Interviewer: The target is a Roadblock/LAMTOR2 domain-containing protein from Methanosarcinales.

Target sequence: MTTMNALNQTLSDLHVRAAIEASAIVSRNGVLITANAPKDASLFAAMAATMLGAAEITAEGLHRKVPDRMIVESRYGRLIVTGAGRKMLLATLINPNTNLGMVLVEIEKTTENIVNIVERIRKLN

Starting binder: LRFDFRDIRIRLDYPDDPEPIEIFVTLDRDDDGRRHASVFMILTDSDGNRYHASVNMIDDGDDDDLPAEIARVILRALEELRRKLDR

Predicted structure:
């Protein structure tokens, strides 16, 4: 199983466990790694990385730590961007009527899985 | 799948800090089709002092790169807030 297939499977598992409209694994510099989305995954990934980058610069400029999580809320949905290790981000899009607390629990498990997939492959090399 | 940028709230969470940074962005268009972006940013320091900044921008650009436009407006609001903190 390739790293790509393992990452894709962890997104599929997230979608089984939670009411997720779209998800993506993105590098911190904005490169899409893989996604589970109906359409336009590259725009979704660019959106997440750009907004998190602005938020991180904001936190730095205000002498605050890098945030663990960014939540972007609108009347049409919520975008949650969470770090997954040093190099990866998990971006998750949910409907506004979806229970955020339940989704955050599943996101946490998913980011841990992403980190484990990346670290396991590095060990095998 | 739809994401509307007209009225958004951005919340930066820290697990050990109850005082998040909150950023409110409102996007609208005037009668001439120009885009108005308003950003309101709030920070509370450890002593309980609240600082805020608001920035309004008018942008004649296309709709193509809306996330980058939002990022630019946020960064300008940060610059204004930093000026207030230095005073």
């Amino acid at each position: 199983m390739t790293t790509m297939n393992a990452l894709n499977q962890t997104l599929s598992d997230l979608h089984v466990r939670a009411a997720i409209e779209a998800s993506a694994i993105v590098s911190r510099n904005g490169v899409l790694i893989t996604a589970n989305a109906p359409k336009d995954a590259s725009l979704f990934a660019a959106m997440a990385a750009t907004m998190l980058g602005a938020a991180e610069i904001t936190a730095e400029g205000l002498h605050r730590k890098v945030p663990d999580r960014m939540i972007v809320e609108s009347r049409y949905g919520r975008l949650i961007v969470t770090g997954a290790g040093r190099k990866m981000l998990l971006a998750t899009l949910i409907n506004p009527n979806t229970n955020l607390g339940m989704v955050l629990v599943e996101i946490e498990k998913t980011t841990e899985n992403i980190v484990n997939i990346v670290e396991r492959i590095r060990k095998l090399n | 799948l739809r994401f509307d940028f007209r009225d958004i709230r951005i919340r930066l969470d820290y697990p050990d800090d109850p005082e998040p940074i909150e950023i409110f962005v409102t996007l609208d268009r005037d009668d001439d089709g120009r885009r108005h972006a308003s950003v309101f940013m709030i920070l509370t320091d450890s002593d309980g002092n609240r600082y805020h900044a608001s920035v309004n921008m008018i942008d004649d650009g296309d709709d193509d790169d809306l996330p980058a436009e939002i990022a630019r407006v946020i960064l300008r609001a940060l610059e204004e807030l930093r000026r207030k903190l230095d005073r």

Designer: All structures and binding outcomes here are computed predictions, not measurements.

Interviewer: What happens with the binder strand edits R11H and L43M?

Designer: R11 pairs backbones with target I71, and binder L43 rests against target L62. The variant ranks about level with the starting design, which remains the reference for further edits. H11 keeps the pairing and adds contacts with target I71 and E73, to no evident benefit; M43 still meets L62.

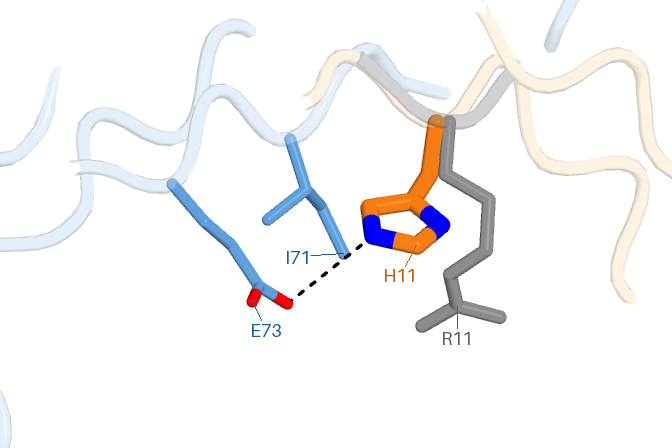
R11H beside target I71 and E73, with the old side chain gray, the new orange and target residues blue. Here and below, any dashes link polar atoms that lie close in one sampled model; a bond that most other predictions lack is treated as absent in the text.

Interviewer: And I10W, in the first strand?

Designer: I10 nestles among target M51, M70 and V72. The modelled interface deteriorates, with no reliable placement for the binder. Tryptophan is probably too bulky for this hydrophobic spot.

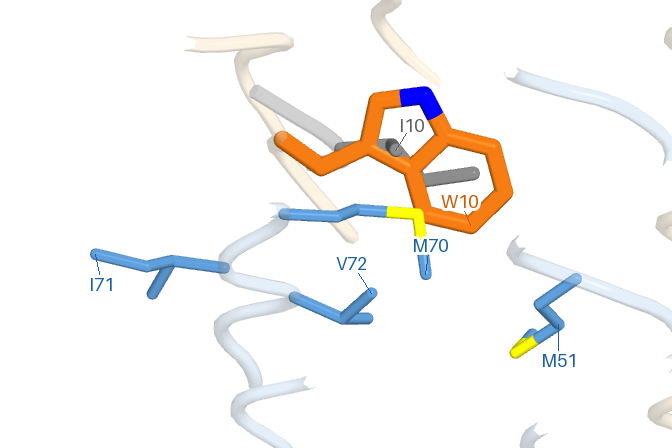
I10W near target M51, M70 and V72.

Interviewer: How about F3H with L81Y?

Designer: Loop residue F3 touches target M47, V72, G77, L79 and L93; helical L81 touches target L62. The ranking hardly moves. Yet H3 only grazes target R75 and Y81 finds no lasting partner, so the contacts don't explain this tolerance.

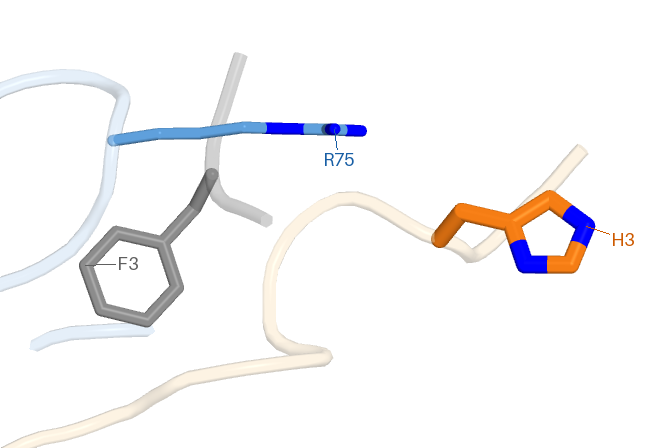
F3H near target R75, with the old binder overlaid on the new pose.

Interviewer: What do Y14F and L75F do?

Designer: Y14, in a loop, lies along target residues R64 to P67 and hydrogen-bonds to K65's backbone; helical L75 meets target I57. Predicted binding is essentially unchanged. F14 loses the hydrogen bond but keeps the packing and adds target A59, while F75 retains I57. The hydroxyl seems dispensable.

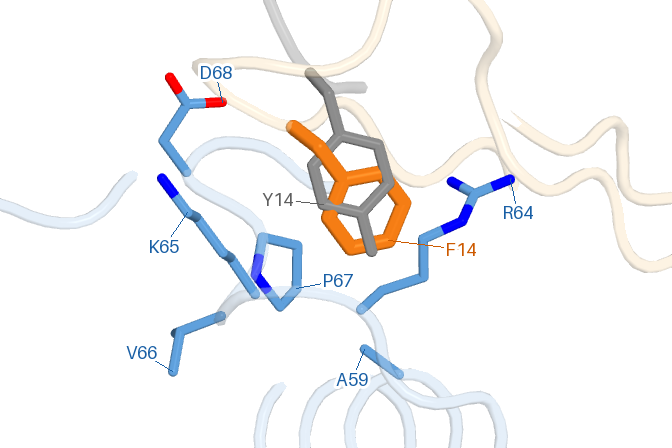
Y14F beside target A59 and R64 through D68.

Interviewer: And the strand edits D13K and M41I?

Designer: D13 pairs backbones with target D68 and R69 and salt-bridges R69; M41 contacts target T58. This variant ranks worse and cannot be placed confidently. Lysine may repel R69, though M41I could also contribute.

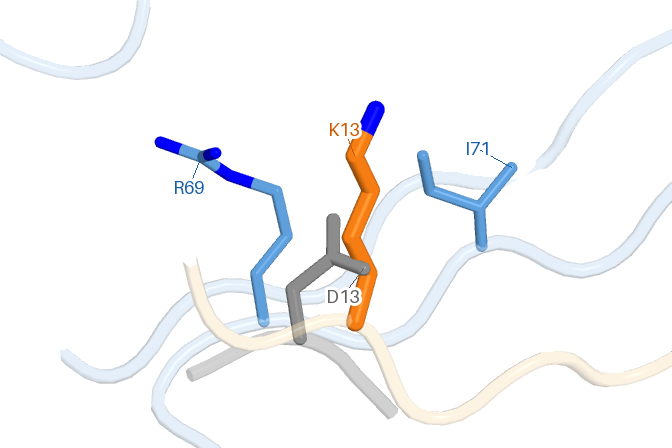
D13K near target R69 and I71.

Interviewer: What about F3M with I10T?

Designer: Both original residues cover the hydrophobic surface around target V72. The pair underperforms in silico, leaving its contacts uncertain. Smaller, polar threonine plausibly suits that surface poorly, but the edits aren't separated.

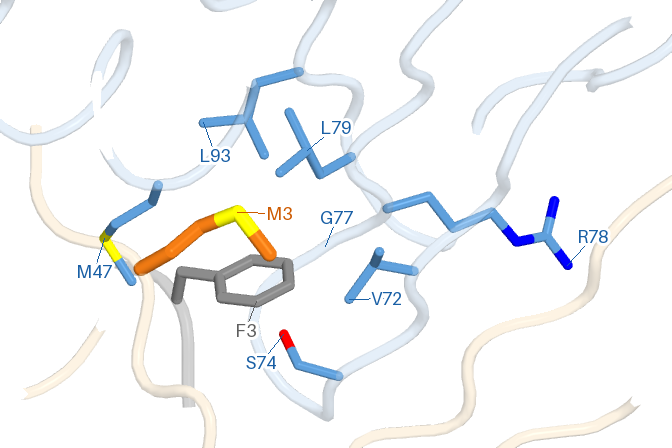
F3M among target M47, V72, L79 and L93.

Interviewer: Suppose the only edit is D13E?

Designer: D13 holds that salt bridge to target R69. The prediction comes out about even. E13 preserves both bridge and backbone pairing, suggesting room for a longer acid.

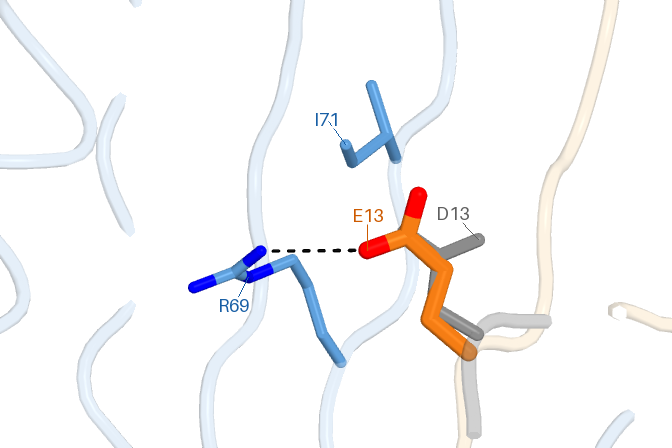
D13E beside target R69 and I71.

Interviewer: And I10V alone?

Designer: This shortens the side chain facing target M51, M70 and V72. The variant is predicted to bind more weakly, and its position is unresolved. With both valine and tryptophan disfavored, the site apparently needs a close fit.

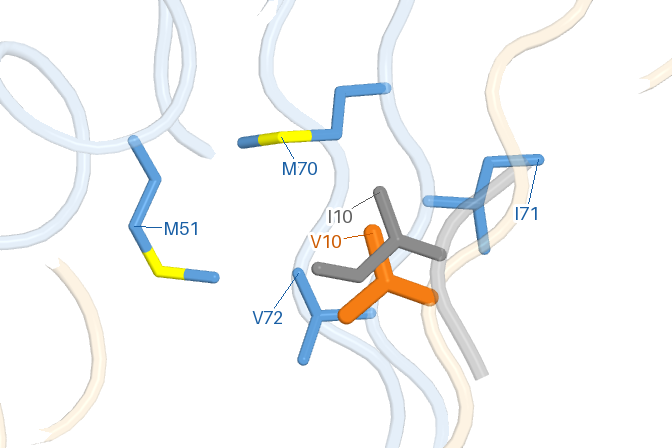
I10V near target M51, M70 and V72.

Interviewer: How do F5T and I10E fare?

Designer: Loop residue F5 leans on target M47, near I10's hydrophobic patch. They come out behind in the prediction, without a trustworthy pose. Burying glutamate's charge is probably costly, although losing the aromatic ring may matter too.

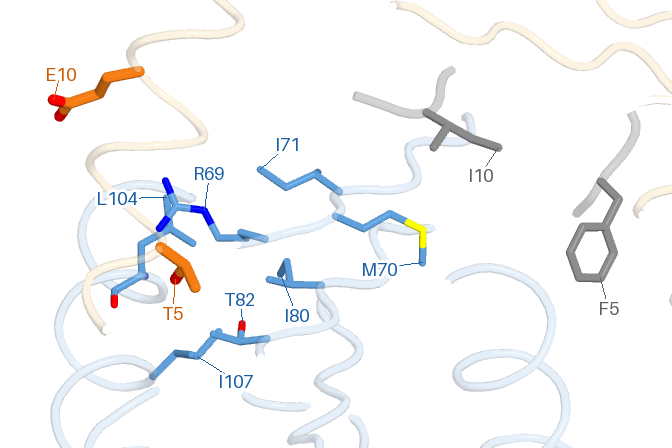
F5T and I10E overlaid on the reference pose, with target residues including R69, M70 and I71.

Interviewer: What of T44W and P67T?

Designer: T44, in the third strand, skims target R64; the binder's helical P67 contacts target M47. The ranking stays about the same. W44's backbone hydrogen-bonds to R64 and T67 adds target L43, perhaps offset by contacts lost elsewhere.

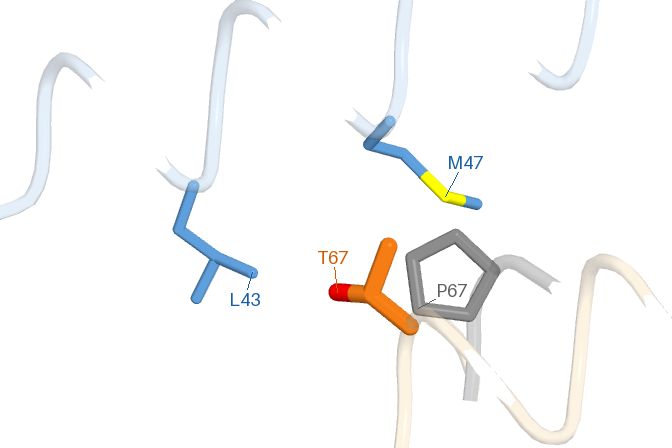
P67T beside target L43 and M47.

Interviewer: And the loop edit D17E?

Designer: D17 forms a salt bridge with target R64. Predicted binding holds steady. E17 scarcely contacts R64, so that bridge seems to contribute little.

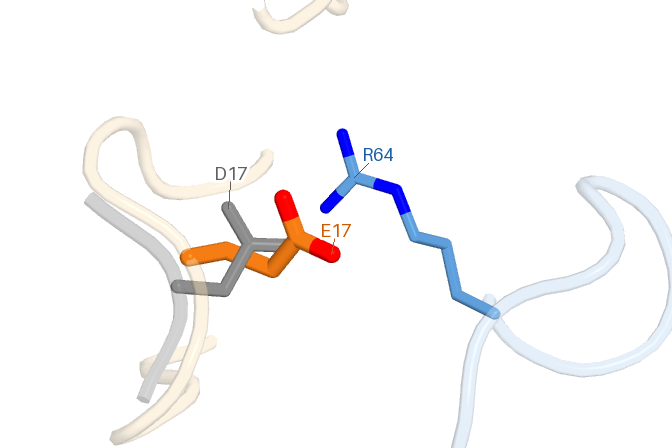
D17E near target R64.

Interviewer: What follows from I23V with I74N?

Designer: I23, in the second strand, and I74, in the helix, only brush target T58. The variant ranks worse, and no dependable arrangement emerges. Those marginal contacts don't explain it; the binder's own core may be disturbed.

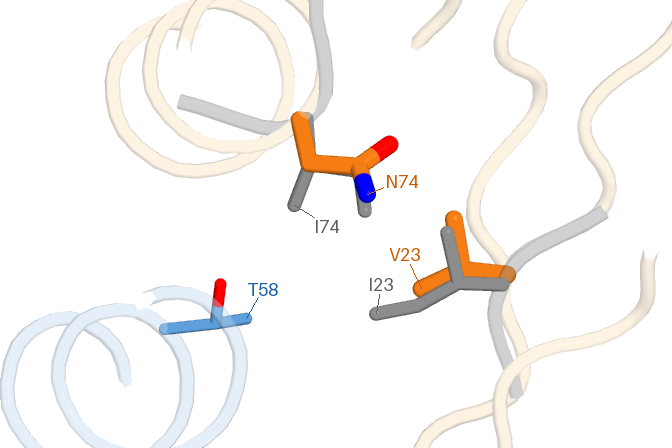
I74N and I23V overlaid on the reference pose, with target T58.

Interviewer: And I70F with I74Q, both in the helix?

Designer: I70 sits against target M51, while I74 is just within reach of T58. The modelled interface is about as good as before. F70 largely loses M51 and Q74 picks up target A54, possibly an even trade.

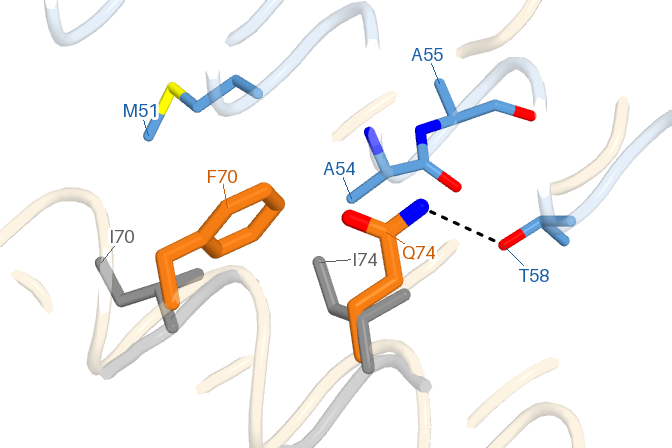
I74Q and I70F near target M51, A54, A55 and T58.

Interviewer: What about D7F and R11I, in the first strand?

Designer: D7 lightly touches target E73, S74 and R75; R11 pairs backbones with target I71. This variant is predicted to bind far more tightly and becomes the reference. I11 keeps the pairing and lies against E73, while F7 stays peripheral. Binder L1, F5 and L66 gain target F44, L79 and M47, respectively. Isoleucine favors strands and might steady this one, but neither edit can be credited alone.

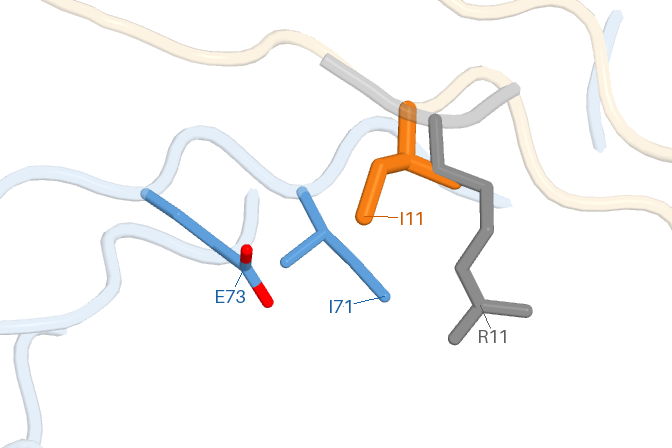
R11I beside target I71 and E73.

Interviewer: How does the helix edit L78A compare?

Designer: In the reference, L78 contacts target I57, T58 and L62. The modelled interface improves, and the edit is carried forward. A78 keeps only T58, but binder I10, L75 and L85 gain target M51, A54 and L62, respectively, while F5 and I70 lose some contacts. A smaller side chain may let the helix settle more comfortably.

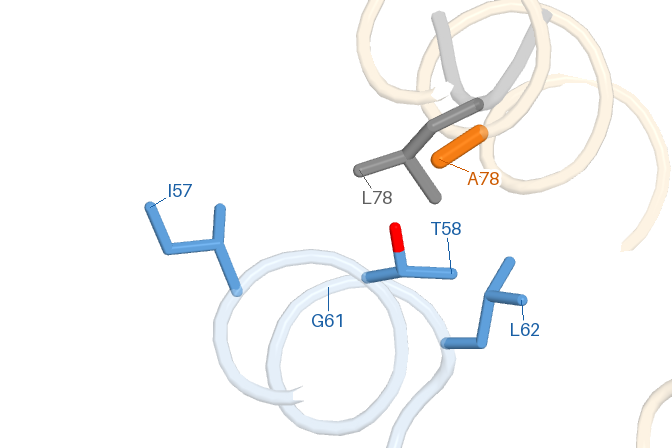
L78A near target I57, T58, G61 and L62.

Interviewer: And D13E with P15E?

Designer: D13 bridges to target R69, and loop residue P15 rests on target D68. The result is roughly a tie, so the reference stands. E13 keeps the bridge; E15 gains a backbone hydrogen bond to D68 but brings like charges together, effects that may cancel.

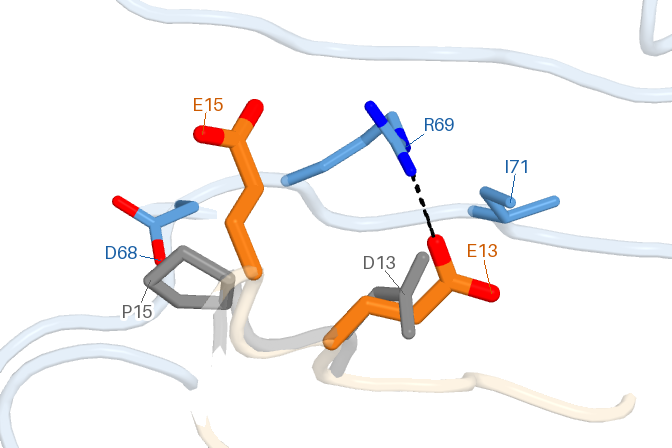
D13E and P15E beside target D68, R69 and I71.

Interviewer: What if D13E comes with L1A?

Designer: D13 engages R69 as before, and L1, at the binder's tip, touches target A22 and L93. The variant underperforms in silico. E13 retains the bridge, but A1 merely grazes target E21. Since D13E alone is neutral in the starting design, lost leucine packing is the likelier cause.

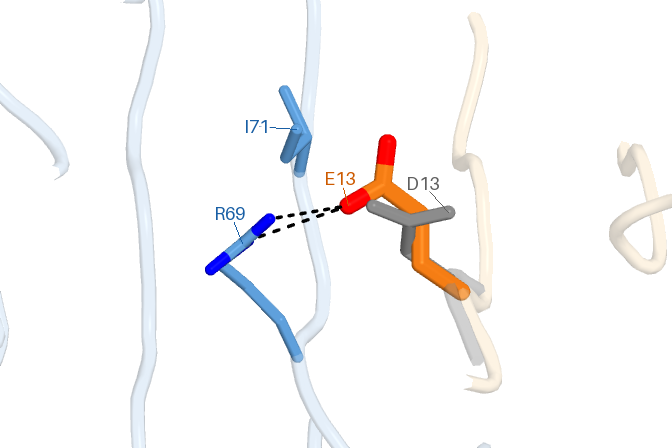
D13E near target R69 and I71.

Interviewer: And F7S with P67A?

Designer: F7 hardly touches target E73 and S74; binder P67 meets target L43, M47 and T50. The pair comes out ahead in the prediction and becomes the reference. S7 stays peripheral, A67 keeps M47 and T50, and binder F5 and D17 regain target L79 and R64, respectively. Serine may suit an exposed position, and alanine a helix, but their contributions aren't separated.

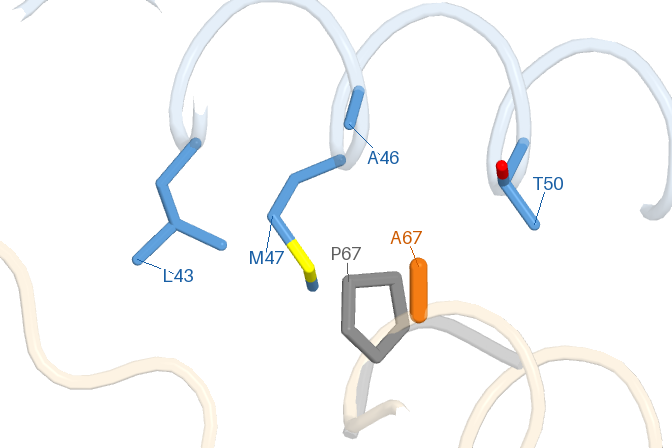
P67A near target L43, A46, M47 and T50.

Interviewer: Which design ranks best overall?

Designer: That one, carrying D7S, R11I, P67A and L78A. It ranks far better than the start, with a confidently predicted interface.

Final binder: LRFDFRSIRIILDYPDDPEPIEIFVTLDRDDDGRRHASVFMILTDSDGNRYHASVNMIDDGDDDDLAAEIARVILRAAEELRRKLDR

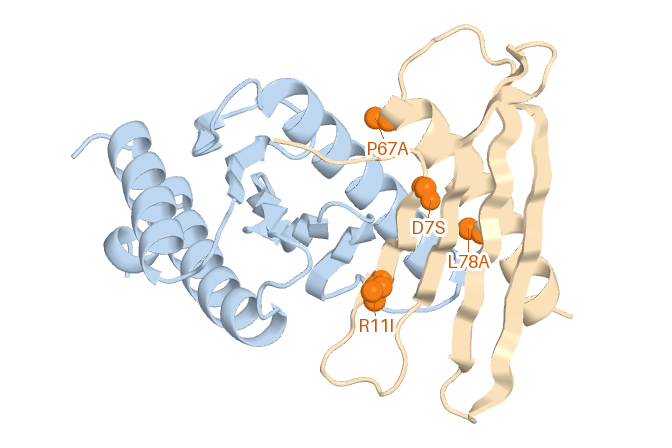
The final complex, with the target pale blue, the binder pale orange and side chains that differ from the start as orange spheres.

Interviewer: What does this target want from a binder?

Designer: The predictions favor a strand whose positions 9, 11 and 13 pair backbones with target E73, I71, R69 and D68. Along it, they prefer isoleucine at 10, against target M51, M70 and V72, and accept either acid at 13, facing R69. Isoleucine at 11 belongs to the pair of edits with the largest gain.

Around that strand, the best model places hydrophobic binder residues 1, 3 and 5 over target M47, L79 and L93, and an aromatic ring at 14 along the target's R64 loop. The binder's helix covers the target surface from M47 to L62, with alanine favored over leucine at 78 and accommodated at 67.

The predictions argue against resizing I10 and, less certainly because those edits come in pairs, against polarity at 10, positive charge at 13, trimming L1, or combining I23V with I74N.